# Mutating a minibinder against a Lacticaseibacillus NUDIX hydrolase

The target is a NUDIX family hydrolase from Lacticaseibacillus.

Target sequence: MVEEKPIAQQRLFTGHLVAVDELTVKLDNQQTAKREIVRAHPAAGVLALKDQRALFVSQFRSTVGQMTLEIPAGKIAPGEMPLAAAQRELNEETGMQARDWQPLASYFQSLGFSDATMALFLARHVTTAEHHLDQDADEFVQHRWLTLSEAQQAVDDGQICDSKTLLALLYWQLQEGNYGRG

Starting binder sequence: MTETEQQAEQLALDYGREGHQRAKEQGKYIDQIDAAATIVKAVLKADDPDEAAEEVVEERLNQ

Predicted starting complex, target first:
């Protein structure tokens, strides 16, 4: 089978954060099948590096019922460019800004059932911003600077457990391996 | 970043995590992220990515 031919689509659920569609497709054996698709907003995240450390935020994730340690990230607003979203989320979640930015990756978070994307950026020359944009979130978001070794330990301990943060750590590790000893 | 590089990265993270678990079961240690970095480099050069990734994990388990 090369391609599934869409022949119908039905909205099953519309929530505040996601919607669920049912797609009916025709297979090349003339049968039909159903596919459930979670529609979600694109997101952006940032690996912010300073003085051999990266910036992480601590938060409770109701989906898994535990505290996690993650790179700063959030939804891209309508009409907002991915880089602008990463810069805004860095500020809102941590009060930080950065001078140098580069893209790291853009990918589908769970392609088997969701169209949600993640755009990851690397940020360097991180400083405290003069204007912290998120006035209400300071009470619920804490941030930590971790070395790569400390972050690797947090992976082992299960505190770091999400795809965007694991991927960011992989990129950071690859850069450290390329640093090389002269 | 290309689609091939993204696939290699996901595969590498999966094998690194599994390698860590397998090592733990044997009373050994494999750092997931360090292993994944080695695996990415091996997979990008390989004709069979899964075989290349498994070879890296097996070599670390046998150290």
């Amino acid at each position: 089978m090369v391609e599934e031919k869409p022949i119908a689509q039905q909205r099953l659920f519309t929530g505040h954060l996601v919607a669920v569609d049912e797609l009916t497709v025709k297979l090349d054996n003339q049968q039909t099948a159903k596919r459930e698709i979670v529609r979600a907003h694109p997101a952006a995240g940032v690996l912010a590096l300073k003085d051999q450390r990266a910036l992480f935020v601590s938060q409770f994730r109701s989906t898994v019922g535990q505290m996690t340690l993650e790179i700063p990230a959030g939804k891209i607003a309508p009409g907002e460019m991915p880089l602008a979203a990463a810069q805004r989320e860095l500020n809102e979640e941590t009060g930080m800004q950065a001078r140098d930015w580069q893209p790291l990756a853009s990918y589908f978070q769970s392609l088997g059932f969701s169209d949600a994307t993640m755009a990851l950026f690397l940020a360097r020359h991180v400083t405290t911003a003069e204007h912290h944009l998120d006035q209400d979130a300071d009470e619920f978001v804490q941030h930590r600077w971790l070395t790569l070794s400390e972050a690797q330990q947090a992976v082992d301990d299960g505190q770091i457990c999400d795809s965007k943060t694991l991927l960011a750590l992989l990129y950071w590790q690859l850069q450290e391996g390329n640093y090389g000893r002269g | 970043m290309t689609e091939t590089e993204q696939q290699a990265e996901q595969l590498a993270l999966d094998y690194g995590r599994e390698g860590h678990q397998r090592a733990k079961e044997q009373g050994k240690y494999i750092d997931q992220i360090d292993a994944a970095a080695t695996i990415v480099k091996a997979v990008l050069k390989a004709d069979d990515p899964d075989e290349a990734a498994e070879e890296v994990v097996e070599e670390r388990l046998n150290q």

Every structure and binding outcome described here is a computed prediction, not a measurement.

## A37Q

The first mutant replaces A37, on the binder's second helix, with glutamine. In the starting design, our initial running best, this alanine rests against target Q173 and L174. Applied here, A37Q is predicted to disfavor binding strongly. The mutant has no reliable placement on the target, so there are no new contacts to inspect. Probably the helices approach too closely at this point to admit a long side chain.

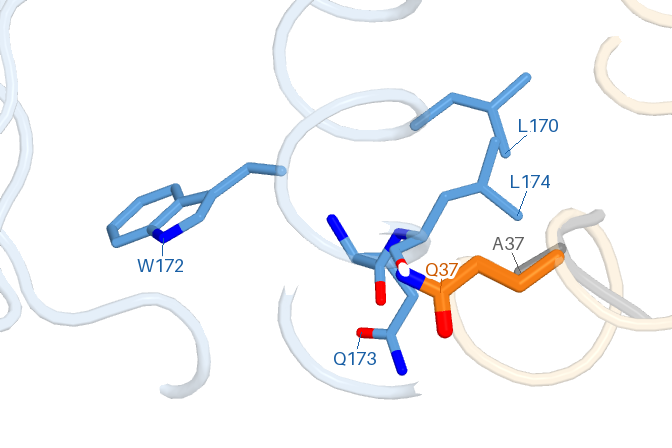
A37Q laid onto the earlier design's pose, with the old side chain gray, the new one orange, and target L170, W172, Q173 and L174 blue. In every panel, a dashed line is a polar contact in that particular model; the description keeps to bonds found in a majority of the models.

## I33Q

One turn earlier, binder I33 lies against target Q152, L169 and Q173. The computed verdict on changing it to glutamine is a severely impaired binder. No convincing complex emerges, and I33 stays. The likely trouble is that an amide gives up water on burial while offering target L169 little of the nonpolar surface that isoleucine supplies.

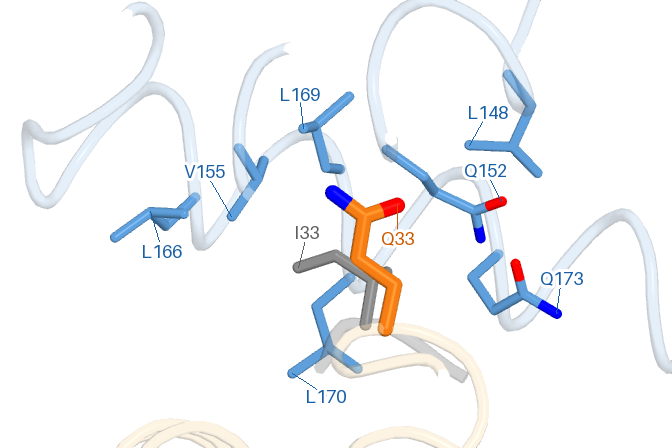
I33Q overlaid on the earlier pose, among target L148, Q152, V155, L166, L169, L170 and Q173.

## Q6L

Q6, on the binder's first helix, hydrogen bonds to the backbone of S106 in a target strand. Q6L gives a better predicted binder and becomes the running best. Leucine cannot make that hydrogen bond and leans on target Y107 instead. Covering part of an aromatic side chain is apparently worth more here than a polar bond that water could also supply.

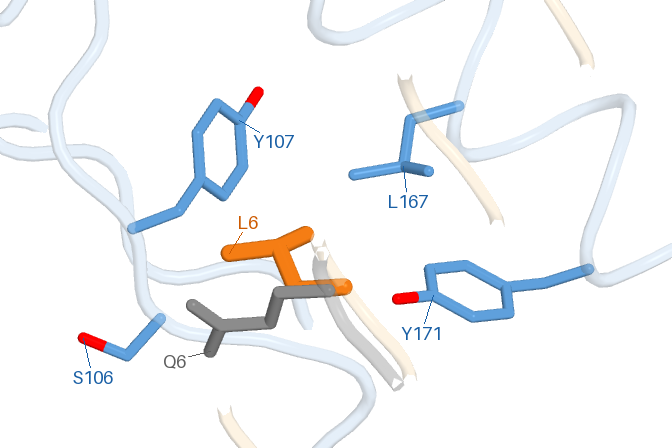
Q6L with target S106, Y107, L167 and Y171.

## L13E

Further along the first helix, binder L13 nestles among target L166, L167 and L170. With glutamate in its place, the modelled binder performs far worse than the running best and finds no dependable docking position. The mutation presumably pushes a carboxylate into a leucine patch, where nothing compensates for stripping away its water.

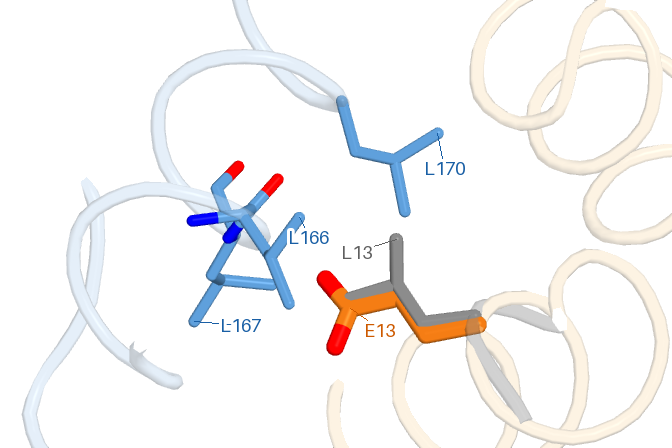
L13E superimposed on the earlier pose, facing target L166, L167 and L170.

## D31T

Binder D31, in the loop leading into the second helix, touches target Q152 and sits near the like charge of target D156. Given D31T, the mutant is expected to fall far short of the running best in binding. Its position on the target is uncertain. Removing the charge is evidently not sufficient, and threonine's branch at the beta carbon may suit this loop's conformation poorly.

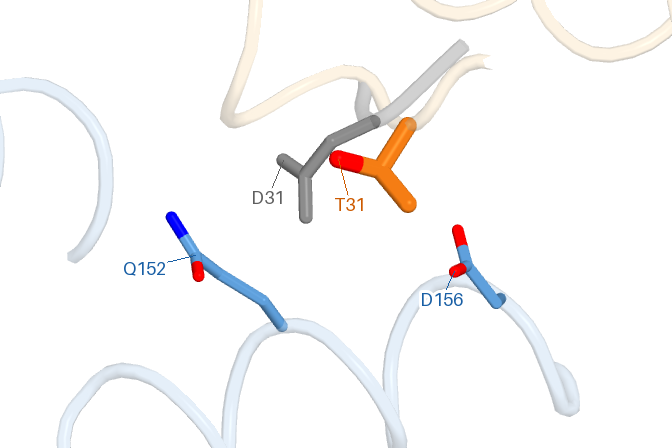
D31T placed on the earlier pose, beside target Q152 and D156.

## A37W

Back at binder A37, the methyl group facing target Q173 and L174 gives way to tryptophan. Applied to the running best, A37W heavily disfavors predicted binding, and no trustworthy complex results. A polar amide and a largely nonpolar ring have now both failed here, which suggests that the constraint is size. Alanine is retained.

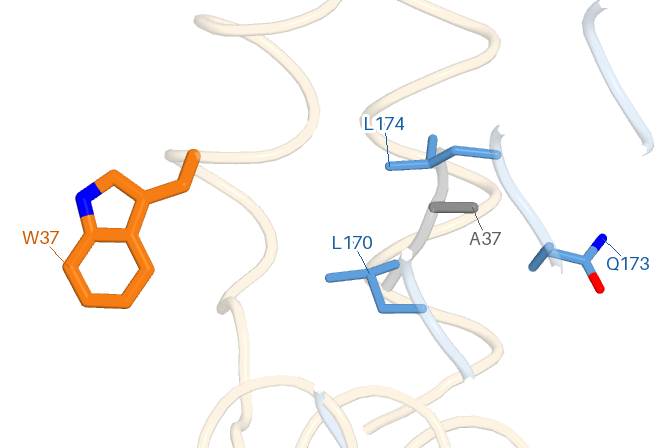
A37W laid onto the earlier pose, with target L170, Q173 and L174.

## D31P

This mutant puts proline in place of binder D31, the loop residue against target Q152 and close to target D156. The predicted verdict is a badly impaired binder, with no well-defined binding mode. Proline restricts the backbone and, like threonine, lacks a side-chain carbonyl, so it may disturb the way the loop feeds into the helix.

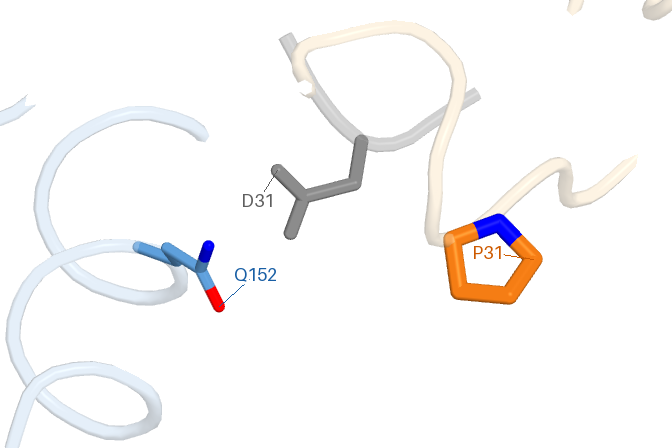
D31P overlaid on the earlier pose, next to target Q152.

## Q32H

Binder Q32, at the start of the second helix, contacts target V155. Q32H makes a much worse binder in the prediction, and the chains cannot be placed together with any certainty. One plausible reading is that a rigid imidazole cannot follow the target surface as glutamine's flexible chain does.

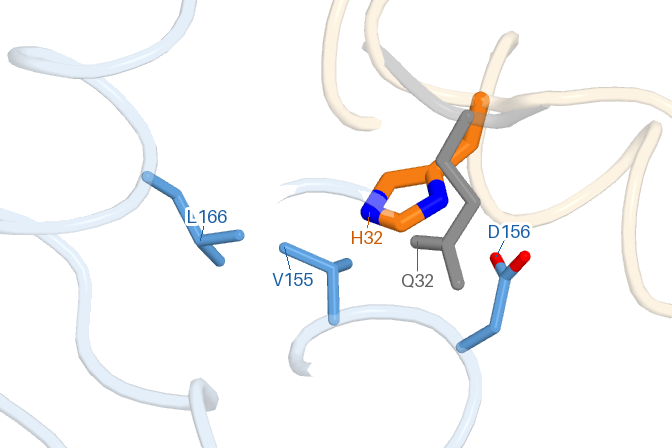
Q32H superimposed on the earlier pose, near target V155, D156 and L166.

## L6K

The leucine carried forward at binder position 6, which leans on target Y107, now becomes lysine. Against the target, this form is computed to perform far worse than the running best. No reliable interface remains to examine. Lysine has a hydrocarbon stem, but its charged tip is probably costly in a spot where leucine outperforms even neutral glutamine. L6 stays.

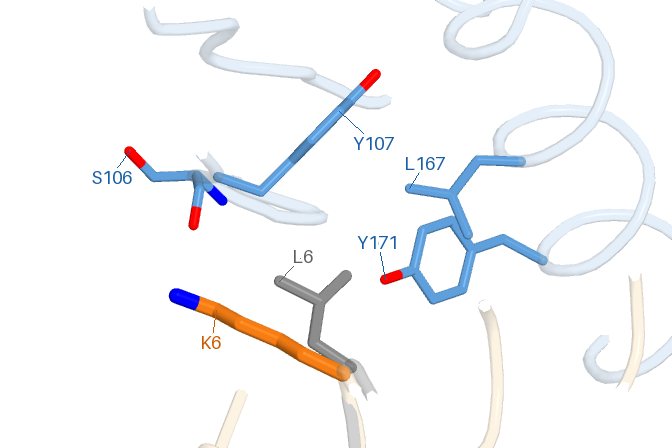
L6K placed on the earlier pose, with target S106, Y107, L167 and Y171.

## Q32R

Arginine next replaces binder Q32, the neighbor of target V155. The mutant is expected to fall well short of the running best, a large loss that leaves its docking unresolved. A salt bridge to nearby target D156 might seem attractive, but any such benefit does not show. Perhaps the broad guanidinium, like histidine's ring, is too bulky and polar for this space.

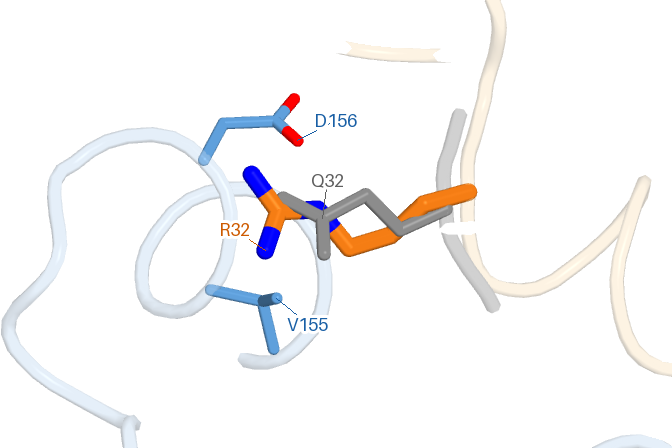
Q32R laid onto the earlier pose, beside target V155 and D156.

## D31N

Binder D31, still touching target Q152 with its charge near target D156, is changed to asparagine. Applied to the running best, D31N favors predicted binding and is carried forward with Q6L.

N31 keeps the contact with target Q152 and hydrogen bonds to target D156. The likely explanation is that asparagine turns a repulsive neighbor into a donor while preserving aspartate's shape, which threonine and proline do not. Other contacts shift too: the backbone of binder Q32 bonds to target D156, binder L6 reaches target L167, and binder A36 meets target L170. Binder E9 loses both its hydrogen bond and its packing with target Y171.

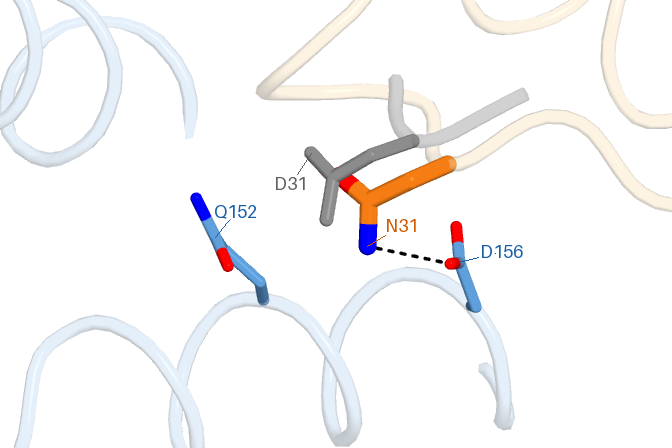
D31N with target Q152 and D156.

## E9M

Binder E9, on the first helix, now lies against target L170 and L174. The computed verdict on its methionine mutant is an improved binder, and E9M joins Q6L and D31N in the running best.

M9 keeps those neighbors and adds target L167 and Y171. A flexible, uncharged side chain probably suits this hydrophobic surface better than a carboxylate that has lost its hydrogen-bond partner. The gain comes even though the bond from binder N31 to target D156 disappears, so that particular bond seems dispensable.

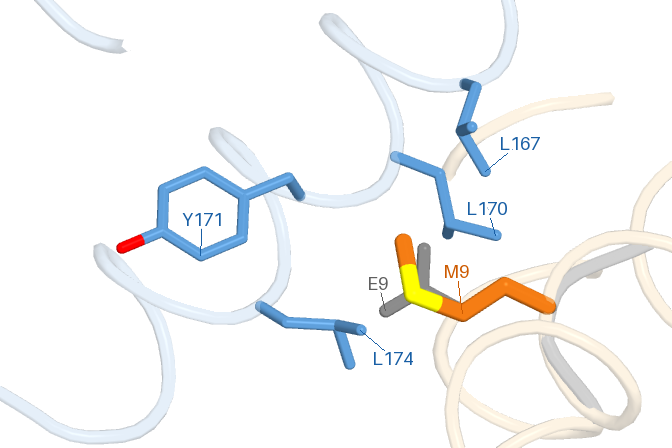
E9M among target L167, L170, Y171 and L174.

## N31H

In the running best, binder N31 both touches and hydrogen bonds to target Q152. N31H brings essentially no change in predicted binding, so asparagine stays. H31 bonds to target D156 instead, while binder A37 loses contact with target Q173. This looks like an even trade of polar partners. It also suggests that aspartate's exact shape is not required, since another planar hydrogen-bonding group on an unbranched beta carbon serves.

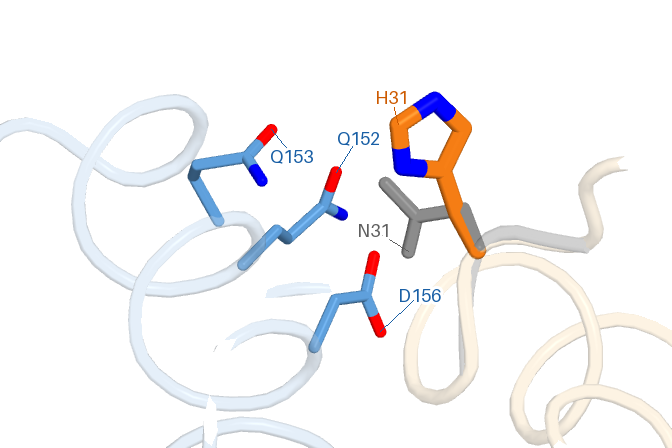
N31H with target Q152, Q153 and D156.

## D34E

Binder D34, on the second helix, hydrogen bonds to target Q173, and glutamate lengthens it by a methylene. The modelled D34E form performs on a par with the running best and is not adopted. E34 only grazes target Q152 and Q173. The original hydrogen bond therefore appears replaceable, at least when a similar side chain remains.

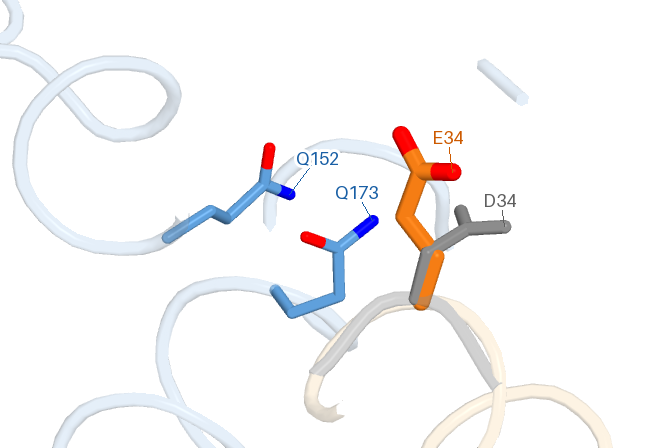
D34E beside target Q152 and Q173.

## D34G

Glycine now removes the side chain of binder D34, the hydrogen-bond partner of target Q173. Given D34G, the mutant is expected to fall far behind the running best in binding. G34 makes no persistent contact with the target, and binder A37 also parts from target Q173. Because glutamate gives up the hydrogen bond without penalty, that loss alone is a poor explanation. More likely, glycine loosens the helix that presents binder I33 and A37.

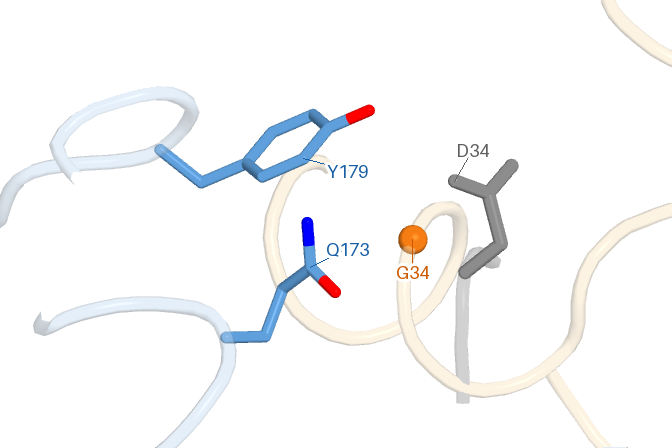
D34G with target Q173 and Y179.

## I30K

Binder I30, in the loop, only brushes target D156. Changing it to lysine in the running best disfavors predicted binding, so isoleucine is kept. K30 is just as marginal a neighbor of target D156 and forms no salt bridge. Binder I33 gains contact with target L170, but binder M1 leaves target A105, and target D156 loses its packing with binder H20 and its hydrogen bond from binder Y29. The mutated residue's own contacts do not explain the result; a shift in how the loop sits might.

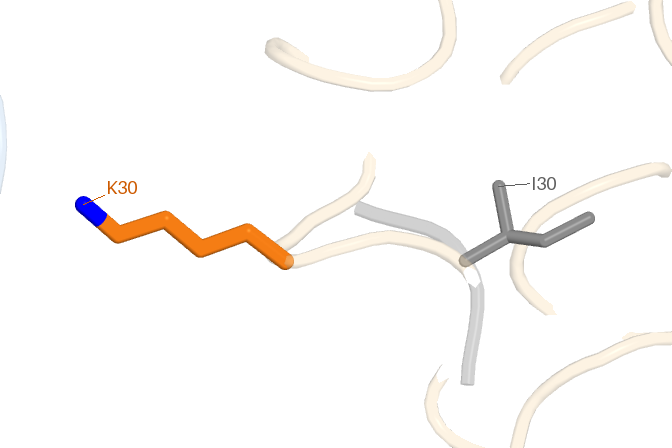
I30K, with the old binder laid onto the new pose and no target residue close enough to draw.

## Q32M

Binder Q32 now rests on target V155 and hydrogen bonds to target D156 through both backbone and side chain. The predicted verdict on Q32M is an equivalent binder, leaving the running best unchanged. M32 gives up those bonds and lies against target V155 and L166. Binder H20 loses contact with target D156, and binder N31 and I33 no longer pack against target Q152. Added hydrophobic contact plausibly offsets these losses. Methionine is also slim and flexible like glutamine, which may be why it is tolerated where histidine and arginine are not.

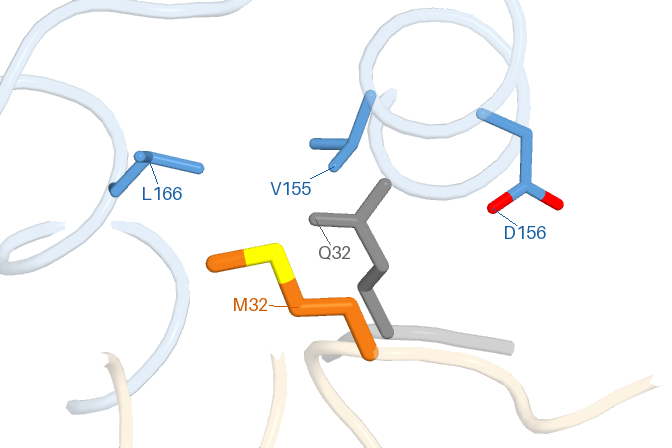
Q32M with target V155, D156 and L166.

## The design with Q6L, E9M and D31N

The best design overall carries Q6L, E9M and D31N. It is predicted to bind far better than the starting design, and its interface is modelled with confidence.

Final binder sequence: MTETELQAMQLALDYGREGHQRAKEQGKYINQIDAAATIVKAVLKADDPDEAAEEVVEERLNQ

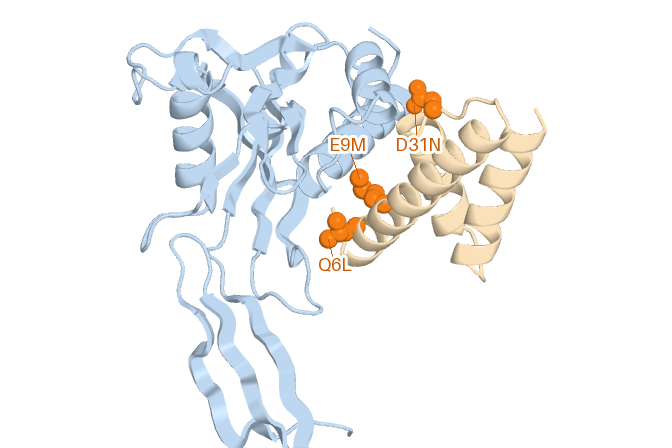
The whole final complex, with the target pale blue, the binder pale orange, and the side chains changed by Q6L, E9M and D31N as orange spheres.

The predictions favor a binder that covers the target's helical patch of L166, L167, L170, Y171 and L174 with nonpolar side chains. On the binder's first helix, that means leucine at 6, methionine at 9 and leucine at 13, and the charged residue compared at each position fares worse. On its second helix, they favor hydrophobic I33 against target V155 and L169, and a small residue at 37, where glutamine and tryptophan are both very costly. Binder A36 and V40 also cover target L170, though neither is varied.

Around target Q152 and D156, the predictions favor a hydrogen-bond donor such as asparagine or histidine at binder position 31, with aspartate poorer and threonine and proline much poorer. Binder position 32 does best with a slim, neutral chain, glutamine or methionine, and position 34 accepts either acid but not glycine. Binder H20 and Y29 also engage target D156 and are untested. Placing positive charge near that aspartate, at binder position 30 or 32, lowers predicted binding, so the favored partners for it are neutral ones that fit the local shape.